# Mutations in a minibinder against a Knr4/Smi1-like domain-containing protein

Target, a Knr4/Smi1-like domain-containing protein: MNKNKLINLINENKEPDDFTGGVDERQINLVQDTLNLKLPESYKWFLSNYGSGGLFGVDILGIAKSNIATVIIETESYRNLGINDNLVVIEDIDEYAYCLDTSKMASNECPVIAWDKQTGLDDYNTAENFYEFLYQRLQDAKEAWEEDF

Starting binder: MTEEEAEEFARSGPGARLYAFLKRLIENHPGLSRDEVIDQGVEHFLLRNDVSEEDARELVRGVYALPPLARR

Predicted structure:
Amino acid sequence: MNKNKLINLINENKEPDDFTGGVDERQINLVQDTLNLKLPESYKWFLSNYGSGGLFGVDILGIAKSNIATVIIETESYRNLGINDNLVVIEDIDEYAYCLDTSKMASNECPVIAWDKQTGLDDYNTAENFYEFLYQRLQDAKEAWEEDF
Amino acid sequence: MTEEEAEEFARSGPGARLYAFLKRLIENHPGLSRDEVIDQGVEHFLLRNDVSEEDARELVRGVYALPPLARR
């Protein structure tokens, strides 16, 4: 999965206000400093170009130009529930949350995993990196959206 | 708000995300009352959008009443 397929999917489908808008390096550093970790390049690219949000009801957590930082708010909330400090919550889908696992950073990328609120970390990767995760997530959400609308 | 206004809002970014949240909440928690779903939708929406509670509640009620959700 490469970045170009994701960009094309977004550009072909995005509407006004699907994303809060890209933020600068200062705001990205705020996220890293507050959470005390380094983010993968793919997710920093997302913050820089889109900020937060998504298509078809997908709600990728991030940071808005207003400094509303949903990724910080939700990650800190999950830390109070016992999530490891190396995980970044990027989407909360009720029974579990999708997280970047920065403890497995390699070549400036890390996997996306699922964290279950009742049982904790399951031993599997949902995606090998954020680009792959977001592409798969948006494709699945598009199908579900089209069934209802 | 009218059904047309609610549908237009649901097609916006914030509205689509609210819709997806409500859909999951209803499907995963069938025992919640209408008021409980709306209250949770309002809490969810206020954390993500800079609007008054009164405006958020109107939007949540409108989206909740849309046919895909209202059929239940």
């Amino acid at each position: 999965m490469n970045k170009n397929k994701l960009i094309n999917l977004i550009n072909e489908n995005k509407e006004p206000d699907d994303f809060t808008g890209g933020v600068d390096e200062r705001q990205i550093n705020l996220v890293q400093d507050t959470l005390n970790l380094k983010l993968p390049e793919s997710y920093k690219w997302f913050l820089s170009n889109y900020g937060s949000g998504g298509l078809f009801g997908v709600d990728i957590l991030g940071i808005a130009k207003s400094n509303i930082a949903t990724v910080i708010i939700e990650t800190e909330s999950y830390r109070n529930l016992g999530i490891n400090d190396n995980l970044v919550v990027i989407e909360d889908i009720d029974e579990y949350a999708y997280c970047l696992d920065t403890s497995k950073m390699a070549s400036n990328e890390c996997p996306v995993i699922a964290w279950d609120k009742q049982t904790g970390l399951d031993d599997y990767n949902t995606a090998e990196n954020f680009y792959e995760f977001l592409y798969q997530r948006l494709q699945d959400a598009k199908e579900a959206w089209e069934e209802d609308f | 708000m009218t059904e047309e206004e609610a549908e237009e809002f649901a097609r916006s970014g914030p509205g689509a995300r609210l819709y997806a949240f409500l859909k999951r909440l209803i499907e995963n928690h069938p025992g919640l009352s209408r008021d409980e779903v709306i209250d949770q939708g309002v809490e969810h929406f206020l954390l993500r959008n800079d609007v008054s509670e009164e405006d958020a509640r109107e939007l949540v009620r409108g989206v909740y009443a849309l046919p895909p959700l209202a059929r239940r």

All structures and outcomes described here were computed, and no affinity was measured.

## Helix 2 and the loop before it

The predicted binding outcome for S12K+L25F+R61E, compared with the starting design, was a loss. None of the original residues had a steady target contact, and the mutant could not be placed reliably, so contacts did not explain the result.

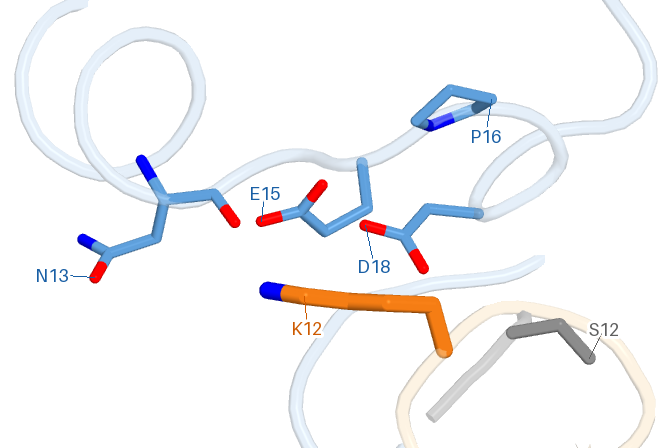
S12K laid onto the earlier pose near target N13, E15, P16 and D18, with the old side chain gray, the new one orange and target residues blue. Here and below, any dashes link polar atoms that lie close in one sampled model; only those that persist from model to model count as bonds in the text.

G13W had an unfavorable effect on predicted binding. Binder G13 had grazed target P16, D17 and D18, whereas the tryptophan lay against target W145 and F149 in a different pose. The original arrangement may have had no room for a large ring here.

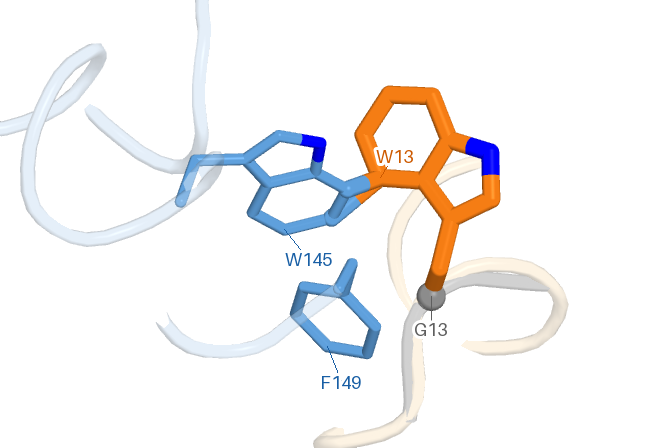
G13W with target W145 and F149, the old binder laid onto the new pose.

R11V+P14I+R17N sent predicted binding sharply downward, and no reliable pose emerged. Binder R11 had brushed target F149, and binder P14 had rested on target D17. Binder R17 had hydrogen-bonded to the target's D18 backbone while lying along G53, G57, V58 and D59. Asparagine probably lacked that reach, although its effect was not isolated.

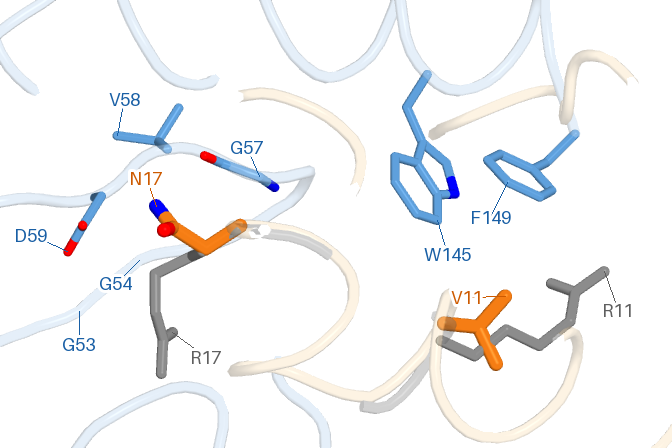
R17N and R11V laid onto the earlier pose, with target G53, G54, G57, V58, D59, W145 and F149.

Given R17N+Y19R, predicted binding dropped steeply, again without a dependable pose. Besides replacing R17, this mutant removed a tyrosine that had hydrogen-bonded to target D148 and packed against D148 and F149. The shared R17N was a plausible cause of both large losses, but neither mutant tested it alone.

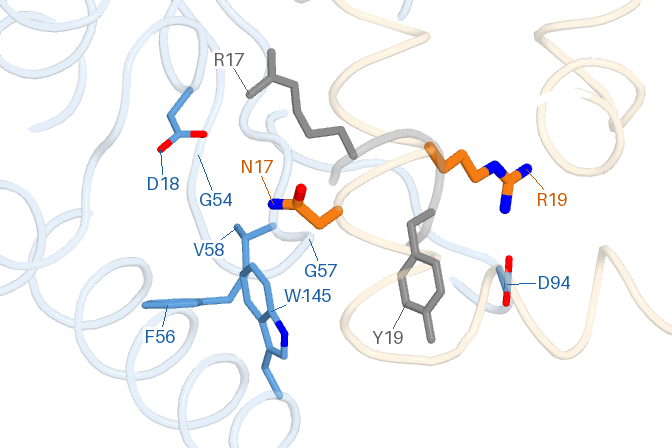
R17N and Y19R with target D18, G54, G57, V58, D94 and W145.

## Helix 3 and neighboring positions

R48A left predicted binding about level with the starting design. The arginine had formed salt bridges with target D59 and E74, while alanine made no steady contact. Those charge pairs apparently contributed little net benefit at this stage, and R48 was retained.

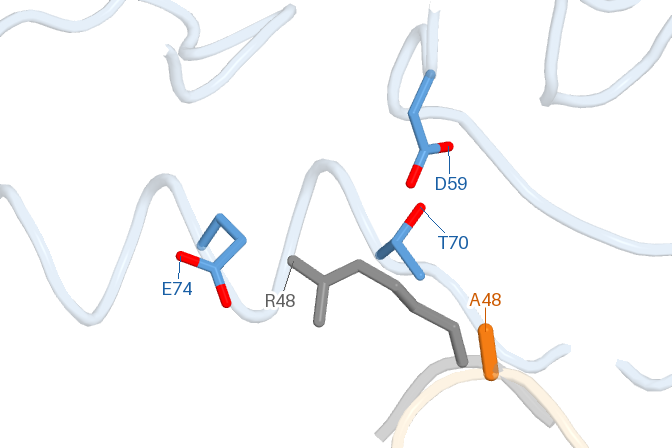
R48A with target D59, T70 and E74.

The predicted binding outcome for S12K+E43R+N49Y was a gain, and this mutant became the best design so far. Unlike serine, binder K12 packed against target E15, and the backbone of binder G13 gained a hydrogen bond to target D18. Positions 43 and 49 had no steady contact before or after. The added positive charge may have suited this acidic target surface, but no single mutation could be credited.

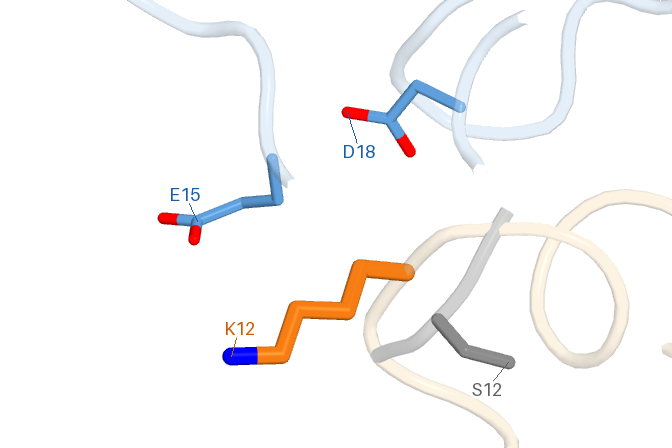
S12K with target E15 and D18.

Y19V+H29N+D50Y had a strongly unfavorable effect on predicted binding. Binder Y19 had by then been packing against target W145 and F149, and valine held neither contact. Binder H29's hydrogen bond to target D94 gave way to a glancing touch, while position 50 only skimmed target S66 with either side chain. Binder N28 gained packing on D94, but binder R11 left F149. Weaker contact at both ends of helix 2 may have been responsible.

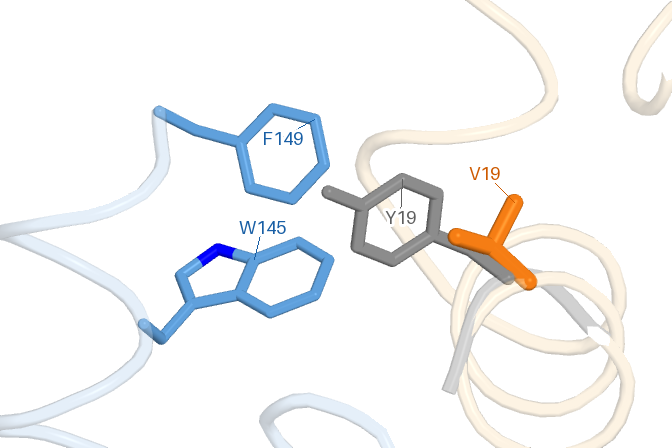
Y19V with target W145 and F149.

R48Y moved predicted binding downward from the best design so far. Tyrosine exchanged the salt bridge with target D59 for packing on target T70 and a hydrogen bond to target E74. Binder R17 also lost a hydrogen bond to the target's G54 backbone. Since alanine had been tolerated earlier, the lost charge alone seemed an incomplete explanation.

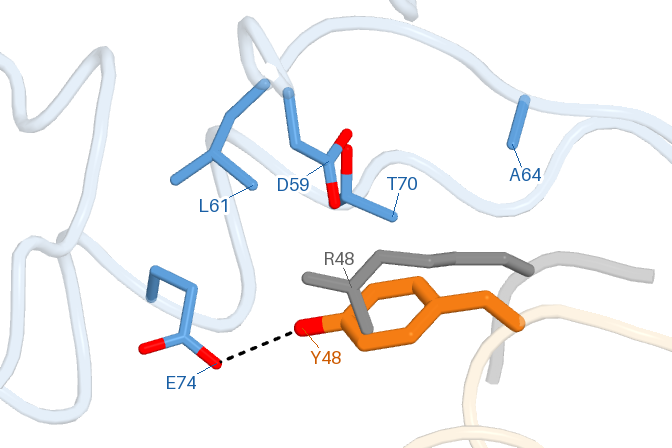
R48Y with target D59, L61, A64, T70 and E74.

## The surface around target G57 and W145

With R11K+A16I, predicted binding dropped. Lysine preserved binder R11's backbone hydrogen bond to target W145 and its packing on F149. Isoleucine extended binder A16's contact with W145 to target F56, G57 and F149, but binder Y19 lost its packing on W145. The branched side chain may have crowded its neighbor, though the two mutations were not separated.

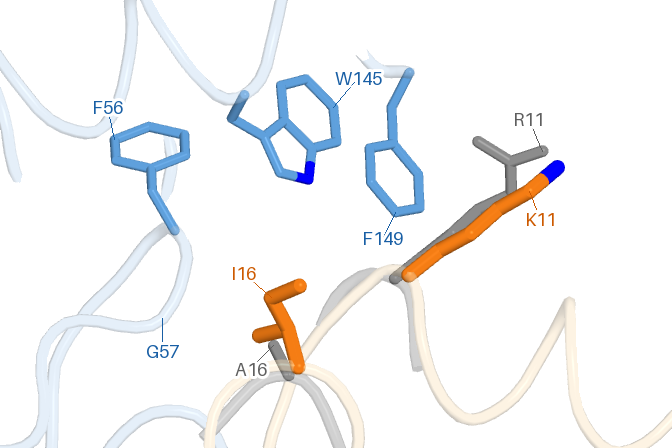
A16I and R11K with target F56, G57, W145 and F149.

A20V raised predicted binding above the best design so far and was carried forward. Alanine had packed on target G57, and valine reached W145 as well. Binder R24 and N28 also gained packing on target D94, as did binder L47 on target I68. A slightly larger nonpolar group probably fitted the space over the glycine better.

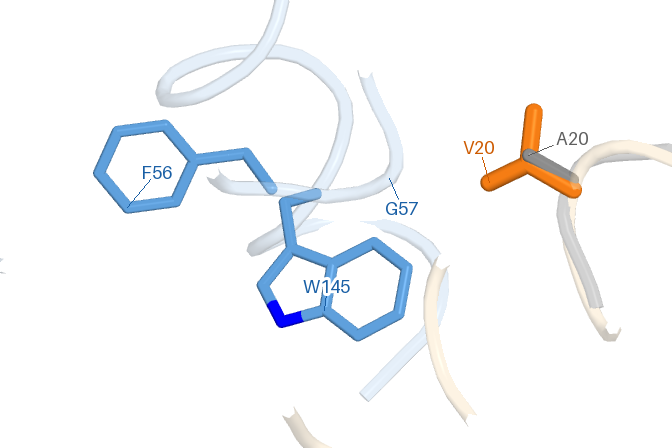
A20V with target F56, G57 and W145.

## Helix 3 and the edges of the interface

The predicted binding outcome for R48K was a large loss. Lysine kept the salt bridge with target D59 but lacked arginine's packing on target A64 and its backbone hydrogen bond with target K65. Binder K12 regained target E15, while binder R17 lost packing on target D18 and binder N28 on target D94 and E95. Positive charge alone was apparently insufficient in this design.

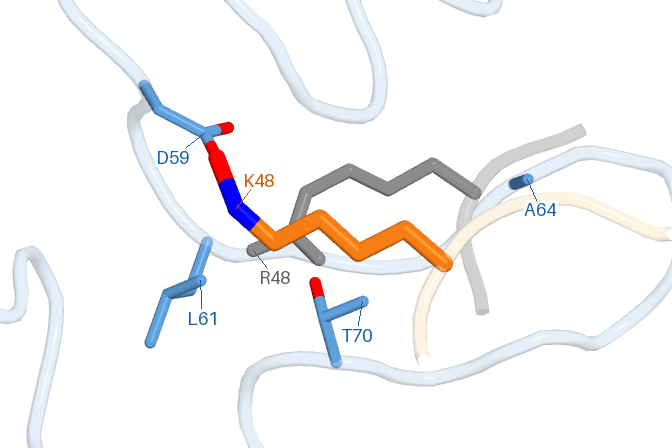
R48K with target D59, L61, A64 and T70.

L25F+G31E had a favorable effect on predicted binding and became the best design so far. Phenylalanine just reached target D94, where leucine had made no steady contact, and position 31 remained without one. Binder R43 gained a salt bridge with target E74, although binder Y19 lost its contacts with target D148 and binder V20 its packing on W145. Any benefit may have been indirect. Like S12K, L25F had appeared in the first mutant, whose predicted loss had therefore been a poor guide to its individual mutations.

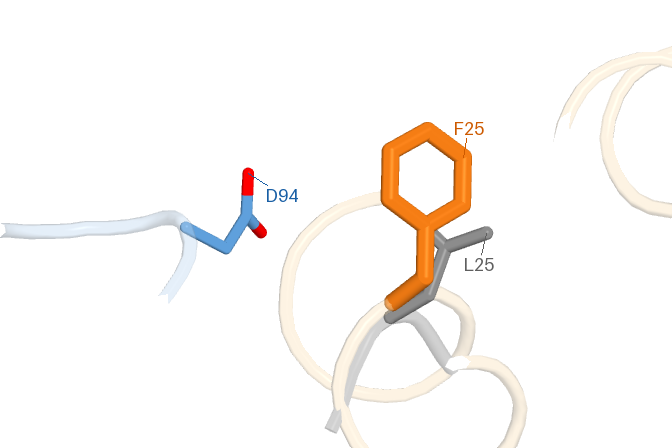
L25F with target D94.

L46S+Y49R+A70L turned predicted binding steeply downward. Binder Y49 had come to rest on target K65, binder L46 had grazed target S66 and I68, and binder A70 had grazed target D148. None of the replacements made steady contact. The pose shifted, costing binder P14 its packing on target D17, binder R17 its packing on target D18, and binder R43 its salt bridge. Arginine may have been a poor neighbor for the positive K65, but this was not tested alone.

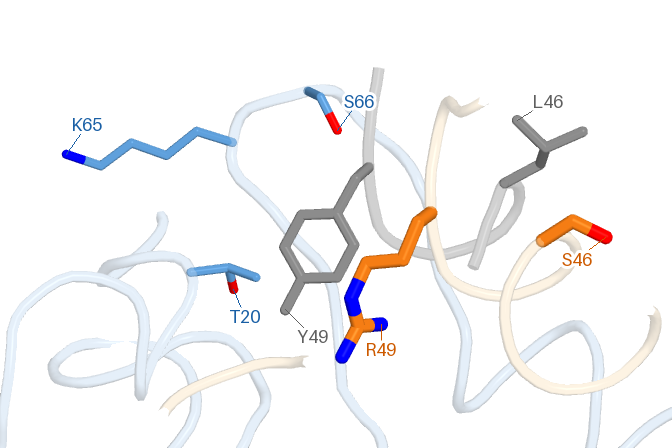
Y49R and L46S with target T20, K65 and S66.

Given R48Q, predicted binding fell far below the best design so far. Glutamine hydrogen-bonded to target D59 and packed on target T70, replacing arginine's salt bridge, A64 packing and backbone bonds with target K65 and S66. Binder L47 lost target S66 and I68, and binder R43 lost target E74. Gains elsewhere, including a salt bridge from binder R17 to D59, did not compensate. R48 may have become important once helix 3 had settled against this target loop, which would also fit the earlier tolerance of alanine.

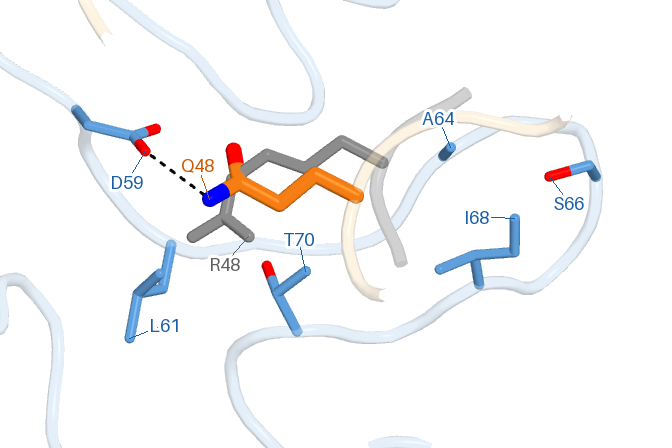
R48Q with target D59, L61, A64, S66, I68 and T70.

R11T+L46R+A70G lowered predicted binding. Threonine still packed on target F149, and the light touches of binder position 46 on target S66 and I68 and of binder position 70 on target D148 persisted. The contacts thus offered no explanation.

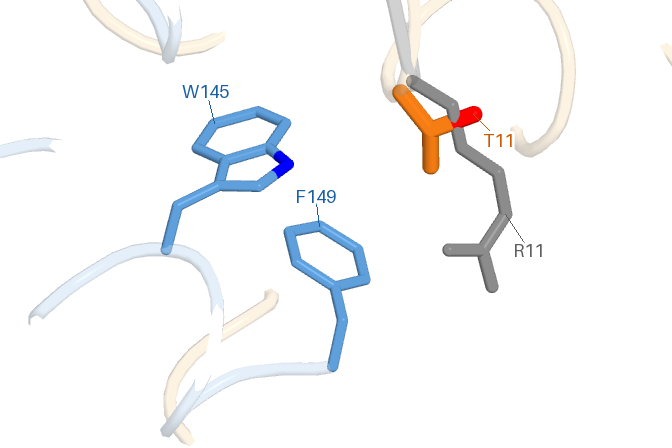
R11T with target W145 and F149.

The predicted binding outcome for K12M+F25L was a large loss. Lysine's faint contact with target E15 became an equally faint methionine contact with target P16 and D17, and leucine no longer reached target D94. In the shifted pose, binder Y19 regained target W145 and D148, but binder R11 left target F149 and binder R17 lost packing on target D18 and G53. One or both replaced residues may have helped position helix 2.

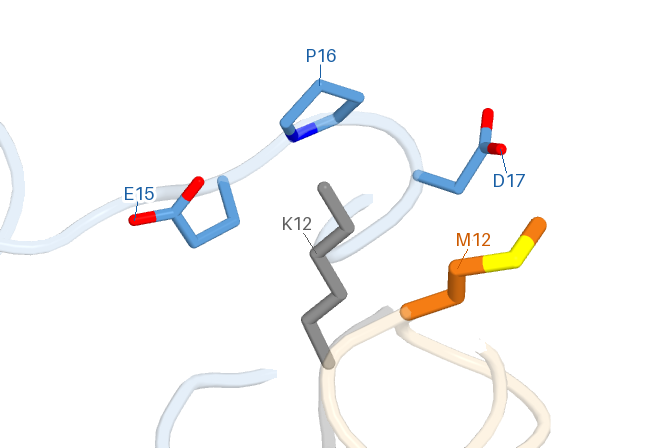
K12M with target E15, P16 and D17.

## The interface as a whole

The best design overall carried S12K+A20V+L25F+G31E+E43R+N49Y. It had a confidently modelled interface and far better predicted binding than the starting design.

Final binder: MTEEEAEEFARKGPGARLYVFLKRFIENHPELSRDEVIDQGVRHFLLRYDVSEEDARELVRGVYALPPLARR

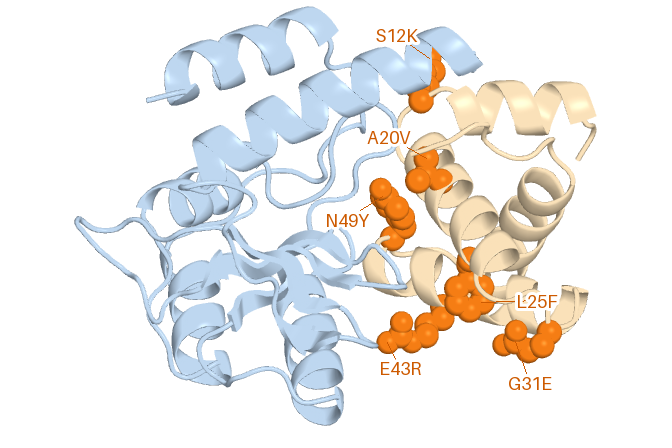
The final complex, with the target pale blue, the binder pale orange and side chains that differ from the start as orange spheres.

The predictions favored a helix 2 anchored by a long arginine at binder position 17, lying across target G53 and G57 to D59 and hydrogen-bonding to the backbones of target D17, D18 and G54. Around it they favored compact binder residues: glycine at 13 beside target D18, proline at 14 on D17, alanine at 16 on W145 and valine at 20 on G57. Binder N28 and H29 supplied hydrogen bonds to target D94, while binder R11 covered target F149.

Along helix 3, the predictions favored arginine at binder position 48, pairing with target D59 and lying on A64. It was flanked by binder L47 on target I68 and binder Y49 on target K65. Binder R43 and R71 offered positive partners to target E74 and D148. Binder K12 and F25 were worth keeping despite their slight contacts, although neither was tested alone.

The predictions disfavored tryptophan at binder position 13, lysine, glutamine or tyrosine at 48, and combinations that replaced R17 or Y19 or enlarged A16. Extra contacts at a mutated residue were of little predicted value when they came at the expense of the surrounding interface.